Biochemist: Our target is a PPOX class F420-dependent oxidoreductase, and the design is a 67-residue minibinder.

Target sequence: MASIPESFHDLFERETYAHFATVMPDGTPQVTPVWVDYDVEADRVLVNTARGRRKEQNASRDPKVGLSMVDPDDPYRFVSVRGEVDELTEEGAVEHINELARRYMDAEEYPGLDEEEGARVQIRIRPDDVAAGGAD

Starting binder: QRFDFDPNGDYDAEQIKEVLRFAIENRDLAALQLGLRQFKKNKPKDEKDIKLLRKLMVEAIDAVMNQ

Predicted structure:
Amino acid sequence: MASIPESFHDLFERETYAHFATVMPDGTPQVTPVWVDYDVEADRVLVNTARGRRKEQNASRDPKVGLSMVDPDDPYRFVSVRGEVDELTEEGAVEHINELARRYMDAEEYPGLDEEEGARVQIRIRPDDVAAGGAD
Amino acid sequence: QRFDFDPNGDYDAEQIKEVLRFAIENRDLAALQLGLRQFKKNKPKDEKDIKLLRKLMVEAIDAVMNQ
């Protein structure tokens, strides 16, 4: 169990894109870009997605995940997380994607949620191993 | 076809539309990031442009990030 160093929390408060690794049914990794958030009190890395998407199906079946993100203004400053999904929930997921929409796209609400095929879900990730480097 | 991005440029609404369409067509993360950043930096005032750009942003997010 490890937490994100406080001097790197800003990466989760800005428009940082992360690459999220999940385990395919055949055991190979799939890596996709995601928006990312951090619940400091719970010590959980948050990813928002929807039911039926590959990353959701992978994380629902196998909790082993990884995540890597680089400071958008300094390519040598990074956070890398190896962890496990300990909750995948629809509760609060719409509110969460709206918060992300405000941060990443300057929208009060994520556009077109009512037209999406799957319900929004929040993936909550317990960090088991954290590496962080570059200028703090 | 490659689309050359100037990350430090100032893009108007038509240029932001072009960047987002490129992201959709090519599943290009850098174009998606640029389009969203330019929308925040240089938000158009025309409500029709804002509405179309938000639709294009969602389409680009889906194409690039939601597979």

What is the site like?

Structural biologist: The structures and binding outcomes here are all computational estimates, and none has been measured. The target offers nonpolar surface at Y17, P33, V34 and W35, and at M105, Y110 and P111, along with charged residues such as E15 and D106. The binder meets it mainly through its second and third helices.

Biochemist: Each step makes replacements in the best design so far and is judged against it. What does F39I/R54K do?

Structural biologist: It is predicted to be damaging. Binder F39, in helix 2, rests against target D106, whereas isoleucine finds no steady partner. Binder R54, in helix 3, hydrogen-bonds to the target's D106 backbone and touches A107, while lysine only grazes target P111. Either loss could matter, and the starting design stays.

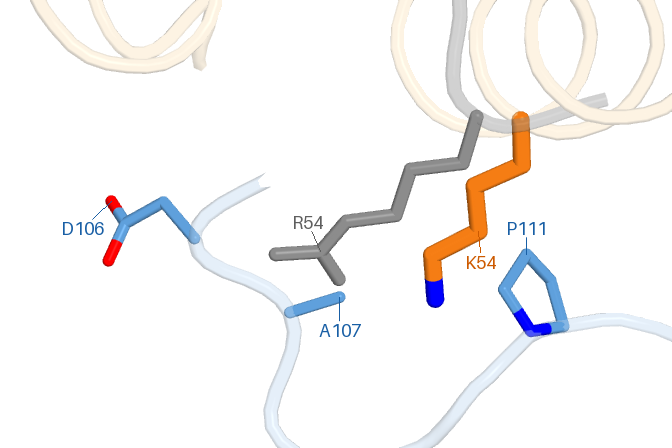
R54K beside target D106, A107 and P111, with the old side chain gray, the new one orange and target residues blue. Dashes in these pictures mark polar contacts in a single prediction; the text follows the consensus of the predictions, so the two can differ.

Biochemist: What about F39Y/I61M?

Structural biologist: That pair is also predicted to be damaging. Tyrosine gives up target D106 and only brushes M105. In helix 3, methionine keeps isoleucine's contacts with target W35 and M105 and adds Y110. Elsewhere, binder R37 gains a salt bridge to target E15, while binder R54 loses its hydrogen bond. Added contacts evidently don't guarantee a better design.

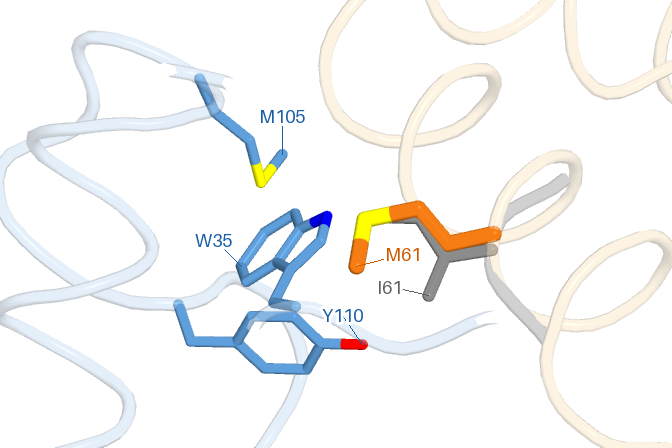
I61M with target W35, M105 and Y110.

Biochemist: How does I61N/M65V fare?

Structural biologist: The prediction is severely damaging. Binder M65, in helix 3, spans target Y17, P33, V34 and W35, but valine reaches only Y17 and P33, and the backbone hydrogen bond to target K55 disappears. Asparagine at 61 does hydrogen-bond to target Y17 and W35, yet that may not repay stripping water from an amide in a largely nonpolar patch.

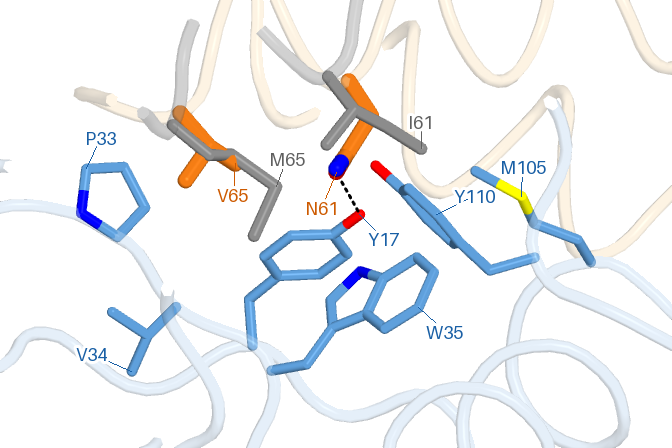
I61N/M65V among target Y17, P33, V34, W35 and M105.

Biochemist: And P7R?

Structural biologist: It is predicted to be advantageous, and it carries forward. Neither proline nor arginine at this binder loop position contacts the target steadily, so the contacts don't explain the gain.

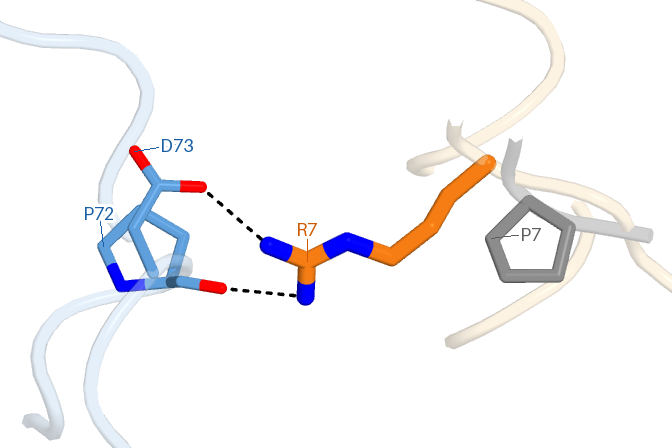
P7R with target P72 and D73.

Biochemist: What happens with Q33M/K43R?

Structural biologist: Together they are predicted to be advantageous, and both are kept. In helix 2, methionine lies against target Y17 as glutamine does, and may suit the aromatic ring better. Arginine at loop position 43 retains the salt bridge to target D106 and adds a hydrogen bond to its backbone, as a broad guanidinium group can. Binder R54 also gains a hydrogen bond to the target's M105 backbone. Neither replacement can be credited alone.

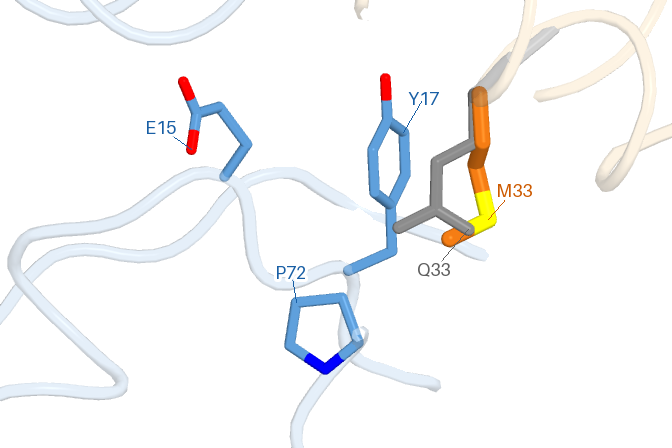
Q33M near target E15, Y17 and P72.

Biochemist: What does R21E do?

Structural biologist: It is predicted to be tolerated, with essentially no change, and isn't adopted. This helix 1 position has no lasting target contact with either charge. Binder R54 lets go of target P111 and the M105 backbone, at no apparent cost.

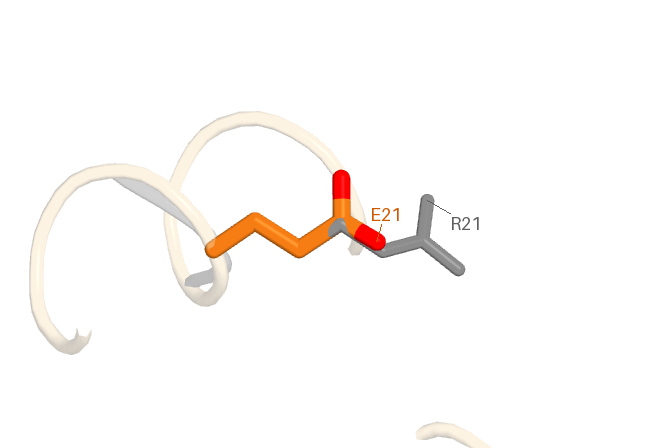
R21E, with no target residue near enough to draw.

Biochemist: How about L36P?

Structural biologist: That replacement is predicted to be damaging. Both residues touch target M105, but proline lacks a backbone amide hydrogen and may distort helix 2. Binder K40 stops nestling against target E15, and binder R54 loses its M105 and P111 contacts on the target. A new salt bridge from binder R7 to target D73 doesn't rescue the design.

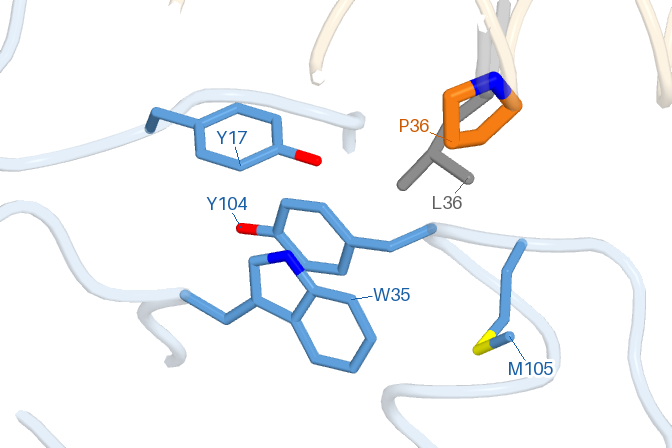
L36P among target Y17, W35, Y104 and M105.

Biochemist: And F39M/R43K?

Structural biologist: This step is predicted to be highly damaging. Methionine loses the ring's contact with target D106. Lysine keeps the salt bridge there but drops the backbone hydrogen bond, and binder R54 loses its bonds to the target's M105 and D106 backbone. The hold on that target loop seems to loosen, though the two replacements can't be separated.

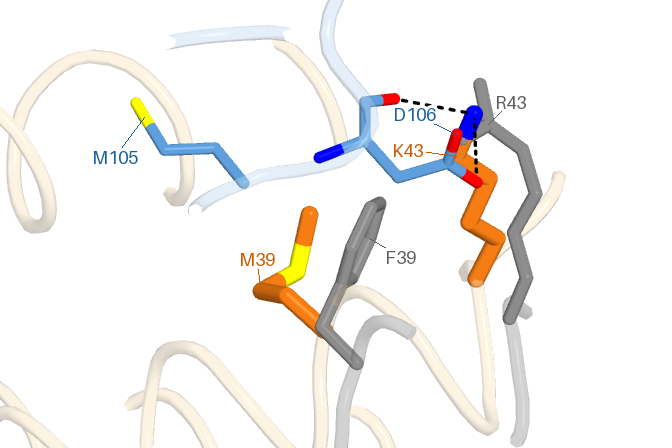
F39M/R43K beside target M105 and D106.

Biochemist: What comes of L29V/M33Q?

Structural biologist: The predicted effect is damaging. Valine at 29, in helix 2, still meets target Y17 and P33. The restored glutamine still meets target Y17 and even hydrogen-bonds to the E15 backbone. Both replacements reduce nonpolar surface, so poorer coverage of that tyrosine is a plausible cause.

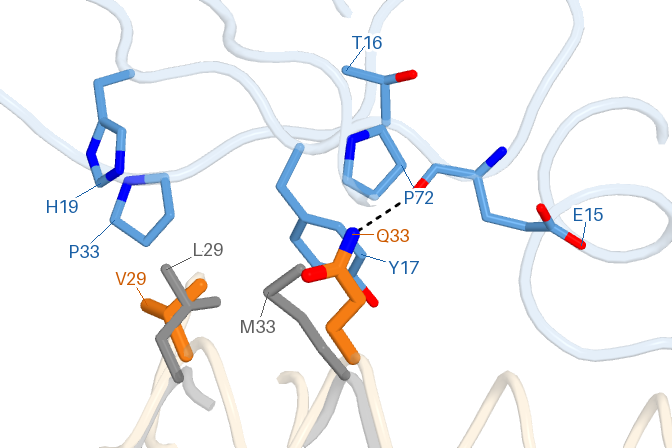
L29V/M33Q with target E15, Y17, H19 and P33.

Biochemist: What about L36G?

Structural biologist: It is predicted to be damaging. Without a side chain, position 36 loses target M105, and binder R43 and R54 lose hydrogen bonds to the target backbone, although binder F39 now reaches M105. Glycine and proline are both poor helix formers, which suggests leucine supports the helix as well as touching the target.

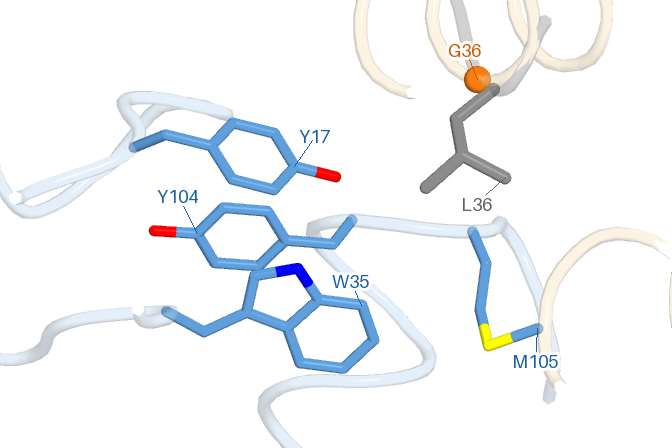
L36G near target Y17, W35, Y104 and M105.

Biochemist: How does V58I turn out?

Structural biologist: Damaging, according to the prediction. Either side chain, projecting from helix 3, sits against target Y110 and P111. However, binder R54 loses target P111 and binder I61 loses target Y110, so the extra carbon may nudge its neighbors out of place.

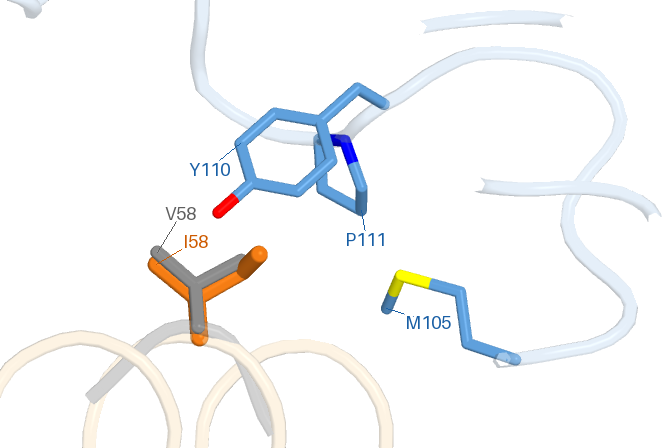
V58I beside target M105, Y110 and P111.

Biochemist: And R54Q/V64I?

Structural biologist: The pair is predicted to be advantageous, and both join the best design so far. Glutamine keeps only target P111, giving up arginine's hydrogen bonds to the target backbone. Position 64, in helix 3, just skims target P33 before and after. Binder Q67 gains a backbone-to-backbone hydrogen bond with target K55, while binder I61 loses target M105 and Y110, and binder K40 loses target D106. Helix 3 may settle in a way that favors its far end, but which replacement is responsible is unclear.

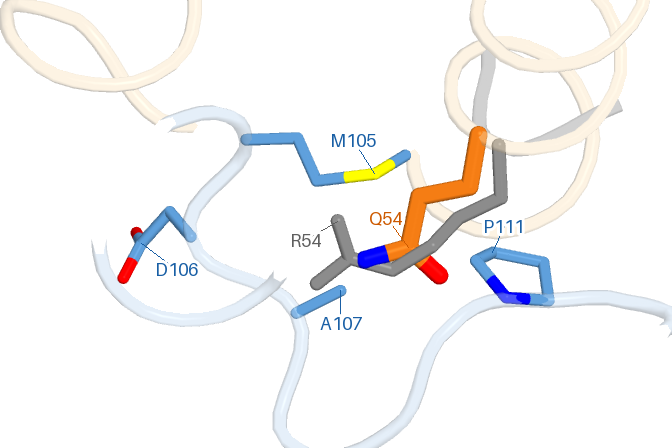
Binder R54Q with target M105, D106, A107 and P111.

Biochemist: What does M33W/Q54L do?

Structural biologist: It is predicted to be damaging. Tryptophan keeps target Y17 and extends to P72, while leucine touches target P111 just as glutamine does. These contacts give no clear reason for the setback.

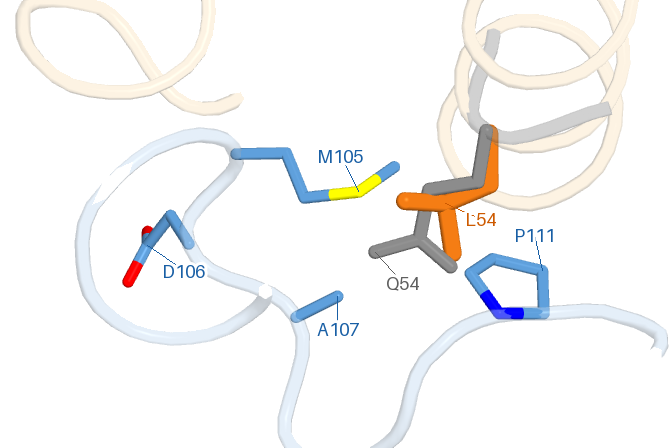
Binder Q54L near target M105, D106, A107 and P111.

Biochemist: What about L29V by itself?

Structural biologist: Alone, it is predicted to be damaging too. Target Y17 and P33 remain in contact, but binder K40 no longer lies snugly against target E15, and binder R37 comes close to the like charge of target R14. The shorter, beta-branched valine may shift how helix 2 sits.

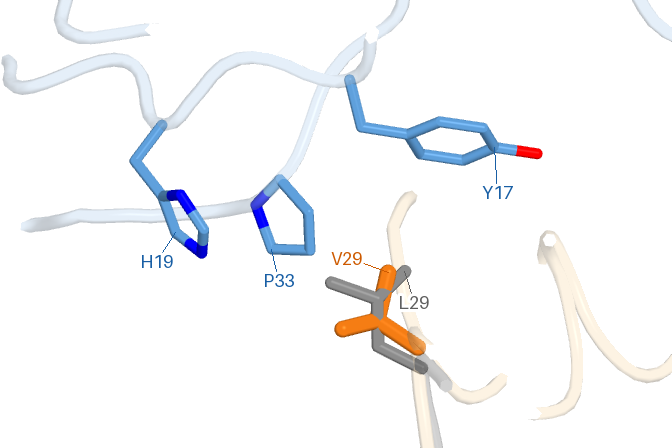
L29V beside target Y17, H19 and P33.

Biochemist: And D4R?

Structural biologist: That charge reversal is predicted to be tolerated, leaving things about level, so D4 stays. Neither residue engages the target steadily from this loop, though binder K40 regains contact with target D106.

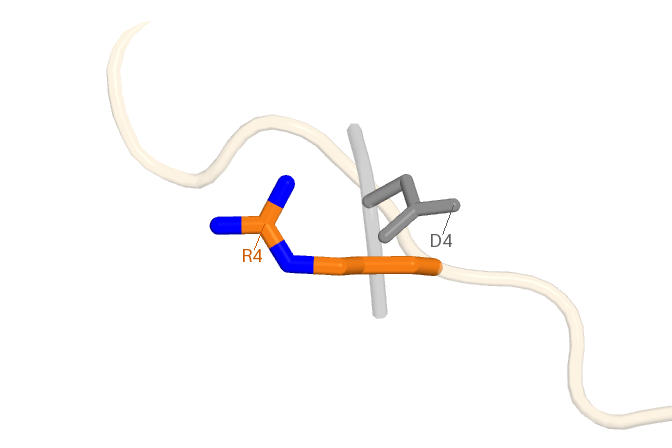
D4R, with no target residue close enough to show.

Biochemist: How does I61T/M65F fare?

Structural biologist: It is predicted to be strongly damaging. Threonine only grazes target W35 and M105, whereas isoleucine sits against W35. Phenylalanine preserves methionine's contacts, but binder N66 switches its hydrogen bond from target R53 to K55, and binder Q67 loses its backbone pairing with target K55. A small polar residue at 61, a rigid ring at 65, or both could be responsible.

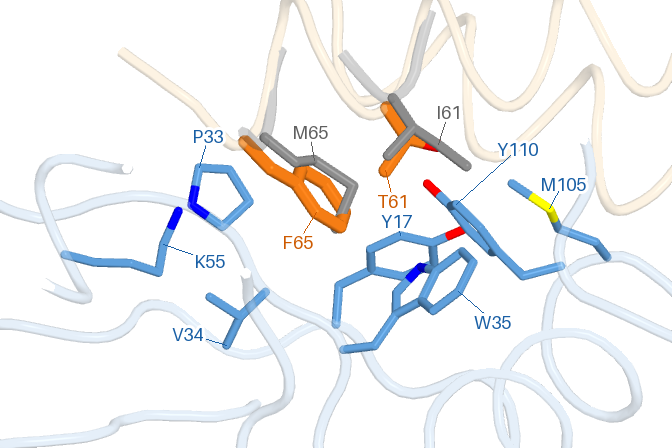
I61T/M65F among target Y17, P33, V34, W35, K55 and M105.

Biochemist: What happens with K40I/I61M?

Structural biologist: The prediction is severely damaging. Binder K40, in helix 2, forms a salt bridge with target E15 and a hydrogen bond to the target's R103 backbone, and isoleucine's side chain can do neither. The variant can't be placed reliably on the target, so whether methionine keeps position 61 against target W35 is unknown. Losing the lysine is a plausible cause, but it isn't isolated.

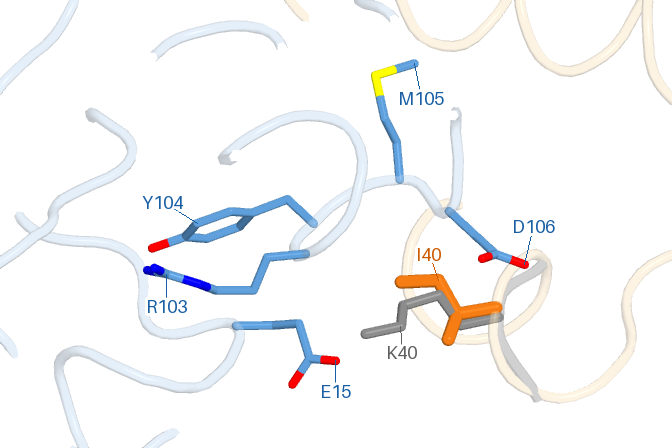
K40I, overlaid on the earlier design's pose, with target E15, R103, Y104, M105 and D106.

Biochemist: And F39Y/V58A?

Structural biologist: That combination is predicted to be very damaging. Tyrosine keeps phenylalanine's contacts, by now target M105 and D106. Alanine retains target P111 but loses Y110, and binder L36 comes away from target M105. Alanine may be too small here, though the added hydroxyl at 39 could also contribute.

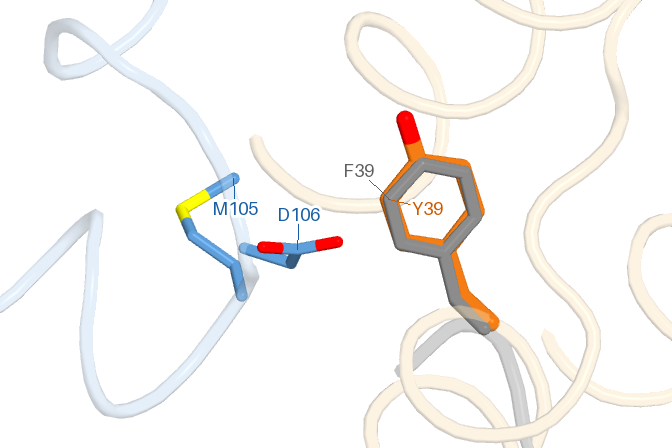
F39Y beside target M105 and D106.

Biochemist: Which design is best overall?

Structural biologist: The one carrying P7R/Q33M/K43R/R54Q/V64I. It is predicted to be far better than the start, with a confidently modelled interface.

Final sequence: QRFDFDRNGDYDAEQIKEVLRFAIENRDLAALMLGLRQFKKNRPKDEKDIKLLQKLMVEAIDAIMNQ

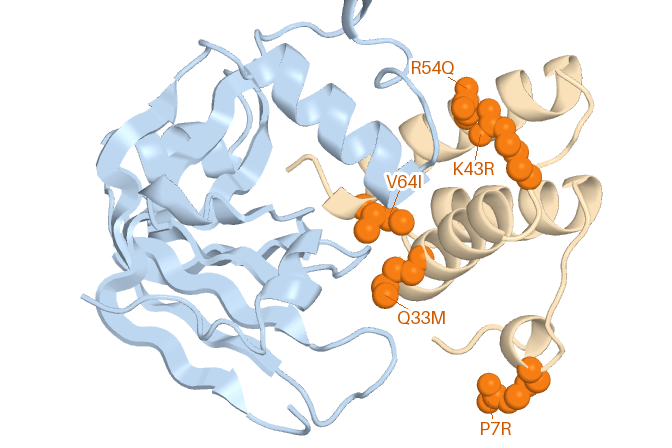
The whole final complex, with the target pale blue, the binder pale orange and side chains that differ from the start as orange spheres.

Biochemist: So what does this target want from a binder?

Structural biologist: The predictions favor a nonpolar face with closely fitted side chains. Binder L29 and M33 cover target Y17, and binder M65 stretches across target Y17, P33, V34 and W35. Binder I61 meets target W35, binder L36, F39 and M57 gather around target M105, and binder V58 fits target Y110 and P111.

Around that face, they favor positive side chains opposite the target's acids: binder K40 with E15, R43 with D106 and, in the final model, R37 with D73. At the binder's tail, N66 hydrogen-bonds to target R53, and Q67 pairs with the backbone of target R54 and K55.

Biochemist: And what should a designer avoid?

Structural biologist: The clearest predicted penalties, from single replacements, are for valine at binder position 29, proline or glycine at 36, and isoleucine at 58. Paired replacements argue less directly against polar residues at 61, against replacing F39, K40 or M65, and against tryptophan at 33 with leucine at 54. Charge reversals away from the interface, at 4 and 21, make little difference. On the contact face, the predictions favor a close match of size and shape over simply adding bulk or hydrogen bonds.